The starting design was a 93-residue minibinder that laid a four-stranded sheet across a helical surface of its target, the ATP-dependent Clp protease adapter protein ClpS from Actinomycetes.

Target sequence: MAPTPLTKQRPSAQSAPGVSKHAQWSTVVWDDPVNTMAYVTQVFRRHFGYGLERASSLMLKVHNNGKAVVSTGPKERMEADVYAMHSYGLKATLEPVEST

Starting design: SREEIEAFAREKAEEVAAEEGFVLEEILEIKYWVLRDGDDDSDDNLVHFTYIRFRVHPADNPNEIWYFKGFIMQRNGSDELKITLTKKRAINQ

Backbone model:
Amino acid sequence: MAPTPLTKQRPSAQSAPGVSKHAQWSTVVWDDPVNTMAYVTQVFRRHFGYGLERASSLMLKVHNNGKAVVSTGPKERMEADVYAMHSYGLKATLEPVEST
Amino acid sequence: SREEIEAFAREKAEEVAAEEGFVLEEILEIKYWVLRDGDDDSDDNLVHFTYIRFRVHPADNPNEIWYFKGFIMQRNGSDELKITLTKKRAINQ
């Protein structure tokens, strides 16, 4: 059976989630009509520490393509990133990295 | 100045269109902003952004409609431009 999805403390003897292949997750930011290109760029710079060029390119992908993967990593870290994006007023989702 | 920004944007739109095999039809949008890339108040840390969106057609398919959009980034006092543009064909169906 699928393991318990929400193991945030010490895992019990059961379910050890996050085994191997889908241990990688993505924070995906979506376009929205409220936030300016300059503001979104600054959020990416300040939260992720990206250089201005990378932050601006990610912002452009959000604006032009409707969304962009702005960070990848372990699920817990990506959950925190999604939460941070929401706190900045951005639209964001947590998505597993597919084999595709 | 605003006039200089618009002249700059038109020049670059025409240049990029020609390089990609397109003919510029119309500039649809120009936006400009400045961000500081550094911790001190030096003007050297200012970076100028010019966002453009423009309509083109391929030189060899003039009934197709394409759009370019993106921005040009230039650090204050530098001659170097960093251009990030994407293009997309308009779907008529």

On the binder's first strand, W33 rested against target M37 and A38, and L35 against target T41 and Q42. Binder V47, F49, Y51 and F71 covered a largely nonpolar patch formed by target M37, L52, S56, M59 and L60. Salt bridges joined binder D37 to target R45 and binder K82 to target E53. However plausible, the structures and binding effects described here are predictions, not measurements.

## Variant 1: W33F+F49V+V56T

W33F+F49V+V56T outperformed the starting design in silico and was carried forward. Binder F33 kept the tryptophan's contacts and also reached target T41 and M59, while the smaller V49 only grazed target L52 and S56. Binder position 56 stayed off the interface. The pose shifted, and binder Y51 lost its packing against target M37 and H63. The smaller ring at 33 may have fitted more closely, but no substitution could be credited alone.

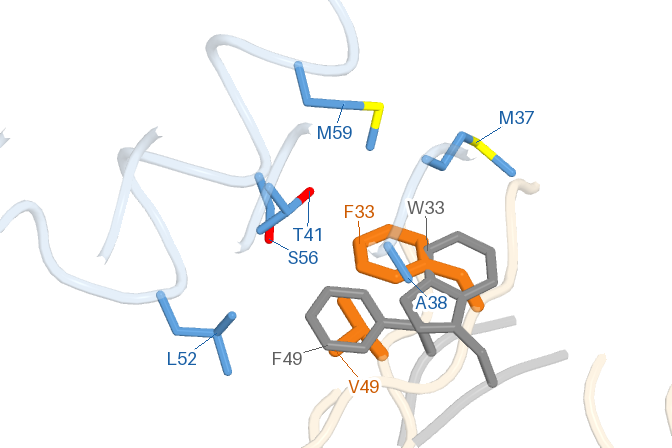
W33F and F49V are shown by target M37, A38, T41, L52, S56 and M59, with old side chains gray, new ones orange and target residues blue. These views use one predicted model apiece and draw its polar contacts as dashes; a bond that most other predictions lack is treated as absent in the text.

## Variant 2: K82Y+T84R

K82Y+T84R was predicted to be severely damaging and was dropped. Binder K82 had formed a salt bridge with target E53, which binder T84 just brushed. The variant could not be placed reliably. Tyrosine lacks lysine's positive charge, and the nearby arginine may have been unable to take over the pairing.

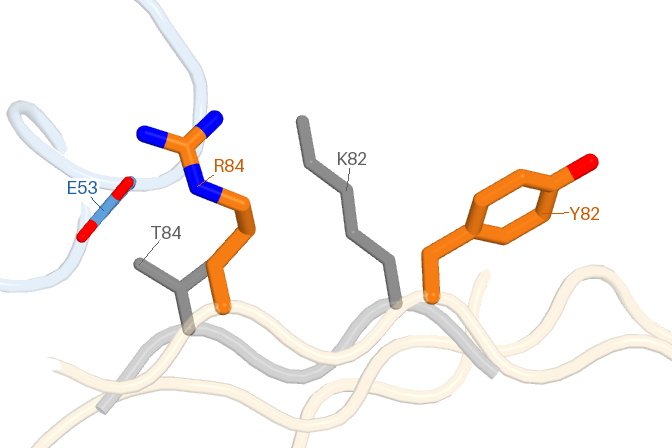
K82Y and T84R are shown with target E53.

## Variant 3: I91P

I91P was predicted to be tolerated, about level with the best design so far, and was not kept. Neither residue made lasting contact with the target, and loops often accommodate proline's restricted backbone.

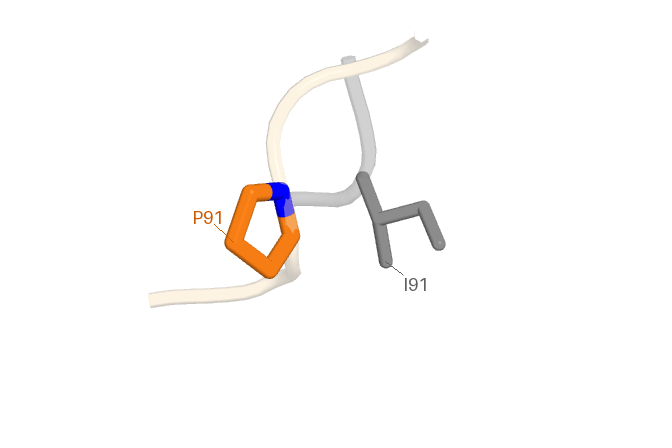
I91P is shown with no target residue close enough to draw.

## Variant 4: E29D+L35F+M73Y

With E29D+L35F+M73Y, the design was far less likely to bind, by the model, and variant 1 remained the best design so far. Binder L35 had fitted against target T41, Q42 and L52, and binder M73 against target L52 and E53, whereas binder E29 hardly met target N64. No dependable pose emerged. Two rigid rings may have crowded sites that suited more flexible side chains.

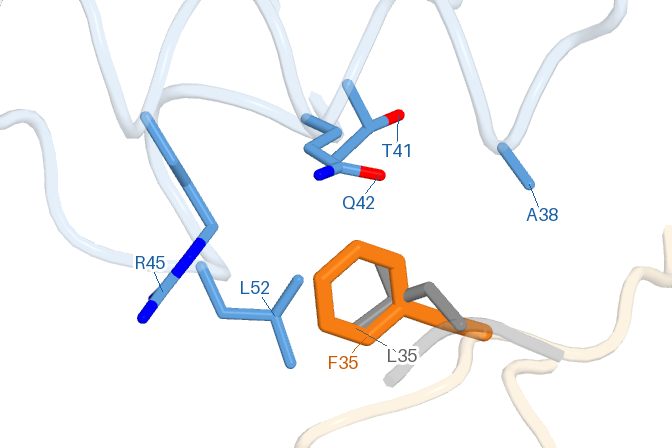
L35F appears beside target A38, T41, Q42, R45 and L52.

## Variant 5: F54Y

F54Y underperformed by a wide margin in silico and was discarded. Binder F54 had no consistent contact with the target, and the variant's placement was uncertain, so contacts did not explain the result. The added hydroxyl might have disturbed the binder's own packing.

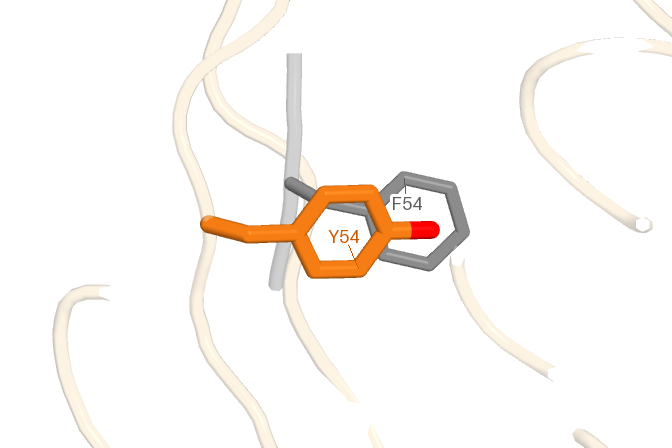
F54Y is pictured with no target residue in range.

## Variant 6: E29N+F33Q+V49N

The prediction for E29N+F33Q+V49N was strongly damaging, and none of the three was retained. Binder F33 had lain against target M37, A38, T41 and M59, while binder E29 and V49 made only glancing contacts. No convincing complex resulted. Polar amides at 33 and 49 were probably a poor match for the methionines and leucine opposite.

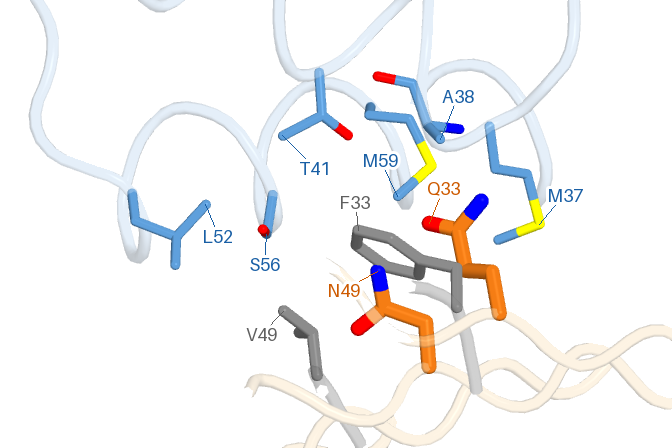
F33Q and V49N are drawn with target M37, A38, T41, L52, S56 and M59.

## Variant 7: L35I

L35I was predicted to be advantageous and gave the new best design so far. Both side chains met target T41, Q42 and L52, so the gain came with no new partners. Isoleucine branches next to the backbone and favors strands, so it may have steadied the first strand or filled the same site more neatly.

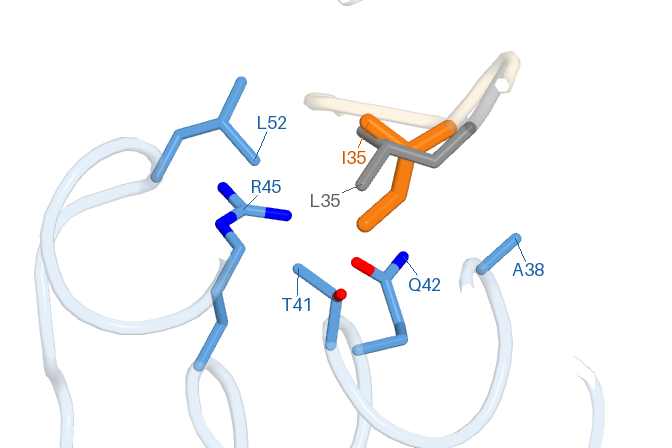
L35I is shown among target A38, T41, Q42, R45 and L52.

## Variant 8: G70A

G70A left the design much less likely to bind, by the model, so variant 7 stood. Neither residue at this third-strand position engaged the target, yet the pose moved. Binder F33 lost target T41 and M59, and binder E29 lost a hydrogen bond to target N64, while binder Y51 and F71 gained target M37. The extra methyl group presumably acted indirectly, through the binder's own structure.

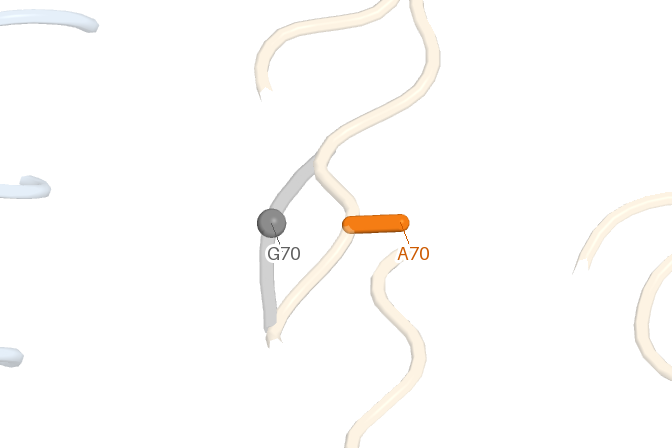
G70A is shown with the old binder laid onto the new pose and no target residue near enough to draw.

## Variant 9: I35Y+F71N

I35Y+F71N heavily underperformed variant 7 in silico and was set aside. Binder I35 had contacted target T41, Q42 and L52, and binder F71 had covered target S56, S57 and L60. Without a trustworthy pose the cause stayed open, though crowding at 35 and lost nonpolar surface at 71 were both plausible.

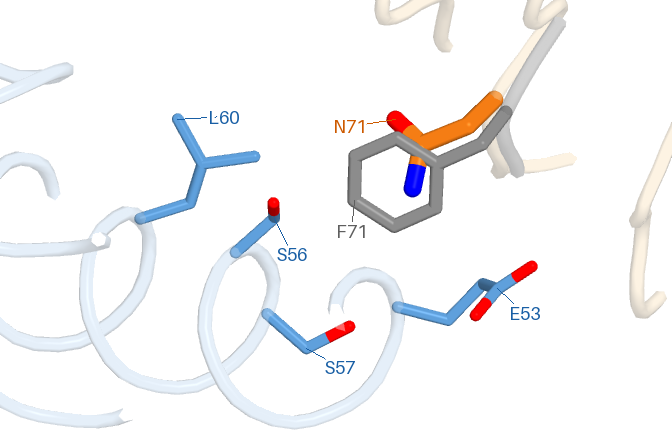
F71N is shown by target E53, S56, S57 and L60, with the variant laid onto the earlier design's pose.

## Variant 10: V49F+G70A

V49F+G70A far outperformed variant 7 in silico, and both substitutions were carried forward. The restored binder F49 pressed against target L52 and S56, which valine had scarcely reached. Binder K31 and Y51 gained target M37, and binder D37 gained target L52, while binder A70 stayed off the interface.

This design differed from variant 8 only at position 49, so phenylalanine accounted for the reversal, probably by filling space that valine left open. Binder E29 and F33 lost the same contacts in both variants, so those losses alone did not explain the earlier result. Whether alanine helped once F49 was present was not isolated.

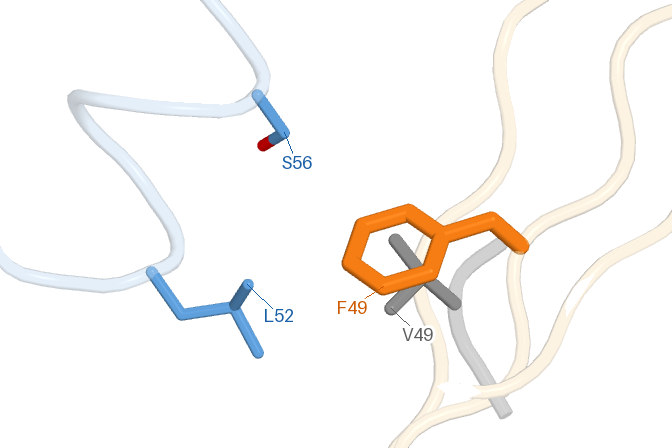
V49F is shown opposite target L52 and S56.

## Variant 11: I35L+N45G+F71L

Relative to variant 10, I35L+N45G+F71L was predicted to be highly damaging and was not adopted. Binder L71 kept target S56 and L60 but lost target M37 and M59, which the ring had also covered. Binder L35 retained isoleucine's partners, and binder position 45 stayed clear of the target. Reduced coverage at 71 and the undoing of L35I could both have contributed.

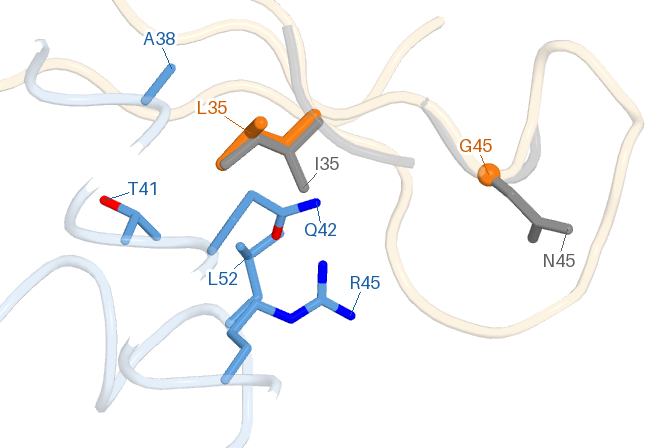
I35L and N45G are displayed with target A38, T41, Q42, R45 and L52.

## Variant 12: E6L+F33W+I35L

E6L+F33W+I35L made binding less likely, by the model, and was dropped. Binder W33 touched target M37 and A38 just as phenylalanine had, binder L35 no longer reached target Q42, and position 6 in the binder's helix lay outside the interface. Binder K31 also lost target M37, and binder F49 lost target S56. The larger ring thus added no partners, though the return to leucine might itself have explained the decline.

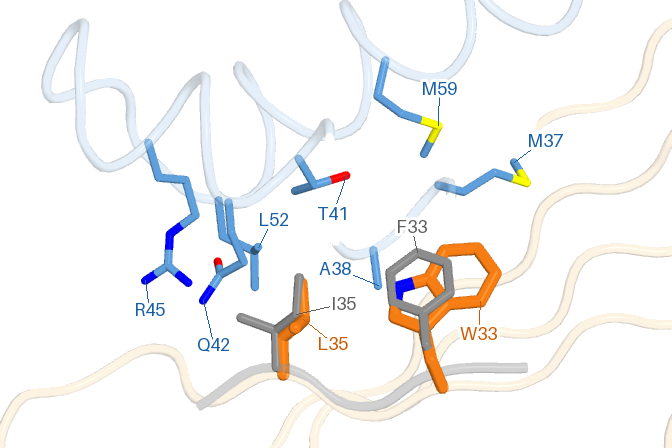
F33W and I35L appear with target M37, A38, T41, Q42, R45, L52 and M59.

## Variant 13: T86Q

T86Q roughly matched the best design so far in silico and was not carried forward. Threonine had skimmed target N64, whereas the longer glutamine hydrogen-bonded to target N65. Such a bond may add little where water can satisfy the same groups.

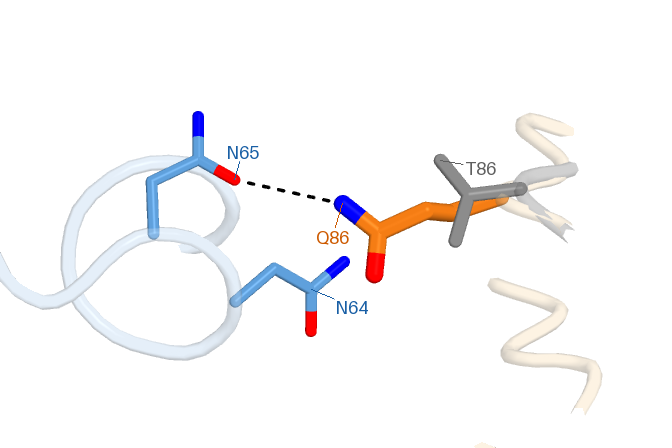
T86Q is shown next to target N64 and N65.

## Variant 14: F33L+F71V+K82L

F33L+F71V+K82L was predicted to be very damaging and was rejected. Binder F33 and F71 had together covered target M37, A38, S56, M59 and L60, and binder K82 had paired with target E53. No reliable arrangement was found. Shrinking both rings and removing the charge probably stripped away several supports at once.

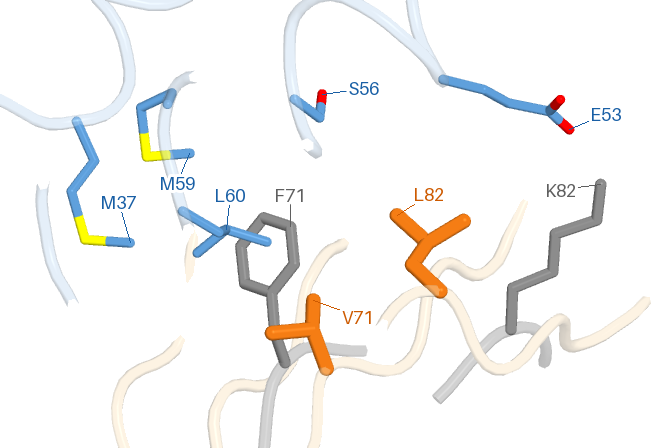
F71V and K82L are drawn beside target M37, E53, S56, M59 and L60.

## Variant 15: I35H+F49Y+F71V

After I35H+F49Y+F71V, binding was far less likely, by the model, and variant 10 was retained. Binder I35 and F49 had both leaned on target L52, with binder F71 covering the neighboring methionines. The new contacts could not be assigned with confidence. Added polarity around that leucine and a shorter side chain at 71 were possible causes.

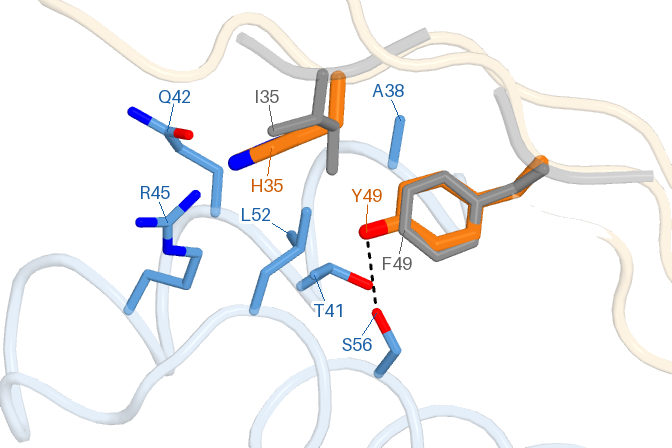
I35H and F49Y are pictured with target A38, T41, Q42, R45, L52 and S56.

## Variant 16: F71G

F71G greatly underperformed in silico and was discarded. Binder F71 had spanned target M37, S56, M59 and L60, but glycine made only slight contact with the last of these. Binder F49 exchanged target L52 for M59 and L60, as though drawn toward the vacancy, and binder I35 lost target Q42. This single substitution gave the clearest evidence for the ring's value, although glycine may also have loosened the strand.

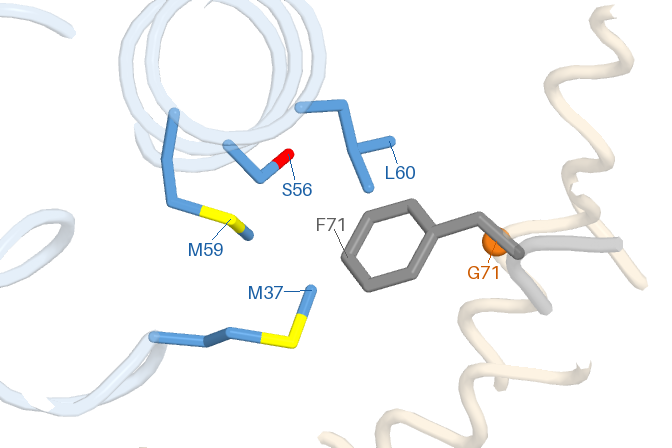
F71G is shown facing target M37, S56, M59 and L60.

## Variant 17: K31M+F49V+T86S

K31M+F49V+T86S was predicted to be sharply damaging and was not kept. Binder K31 had lain along target M37, binder F49 had covered target L52 and S56, and binder T86 had been marginal. The pose was unresolved. The variant recreated variant 8's pairing of V49 with A70, which made the lost ring a likely contributor.

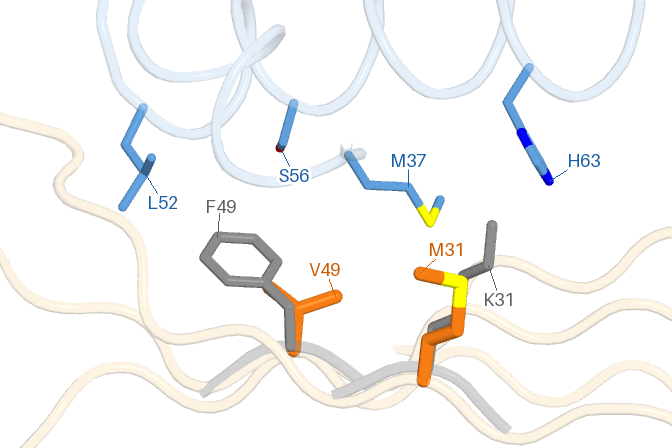
K31M and F49V are shown by target M37, L52, S56 and H63, with the variant laid onto the earlier design's pose.

## Variant 18: R36K

R36K was predicted to be tolerated, with essentially no change, and was left out. Both residues hydrogen-bonded to target R45 through the binder's backbone, which probably explained why exchanging one positive side chain for another mattered so little.

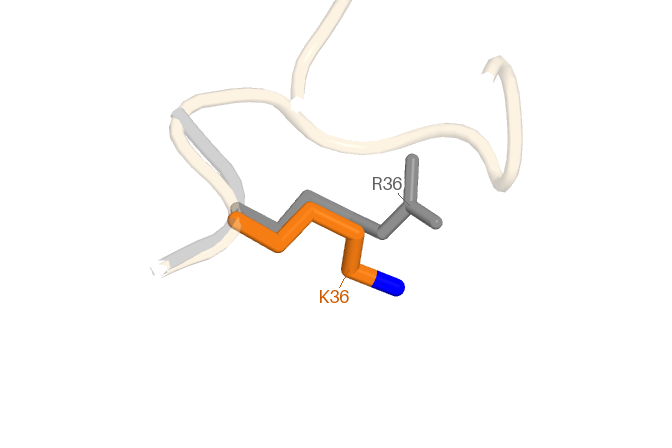
R36K is shown with no target residue drawn.

## The final design and what ClpS favors

The best design overall was variant 10, which far outperformed the start in silico and had a confidently predicted interface. Its net substitutions were W33F+L35I+V56T+G70A, with position 49 back at its original phenylalanine.

Final design: SREEIEAFAREKAEEVAAEEGFVLEEILEIKYFVIRDGDDDSDDNLVHFTYIRFRTHPADNPNEIWYFKAFIMQRNGSDELKITLTKKRAINQ

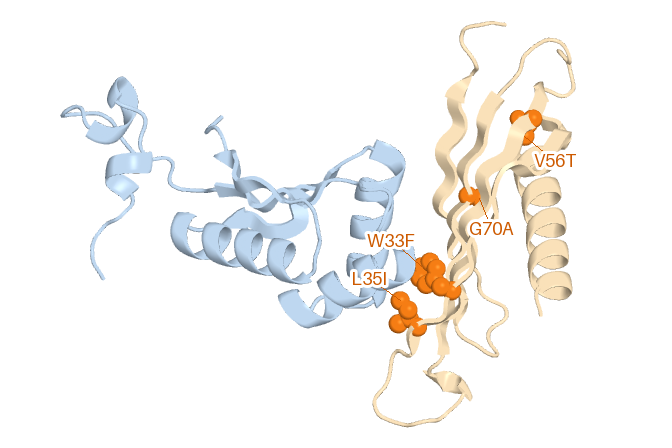
The whole final complex is shown with the target pale blue, the binder pale orange and side chains that differ from the start as orange spheres.

The predictions favored a sheet presenting a well-fitted nonpolar face to the target's helices. At its center were phenylalanines at binder 49, over target L52 and S56, and at binder 71, over target M37, S56, M59 and L60. Isoleucine was preferred to leucine at binder 35, against target T41, Q42 and L52. Phenylalanine at binder 33 suited target M37 and A38, though it was never tested alone. Binder K31, V47, Y51, M73 and T84 extended the packing, while an acidic residue at binder 37 and a basic one at binder 82 complemented target R45 and E53.

The predictions disfavored a small side chain at binder 71, valine at 49 alongside alanine at 70, and tyrosine at 54, even though that position lay off the interface. Variants with aromatic rings at 35, polar groups at 33 or 49, or no charge at 82 also fared poorly, always in combination with other substitutions. The changes tried at binder 36, 86 and 91 made little predicted difference.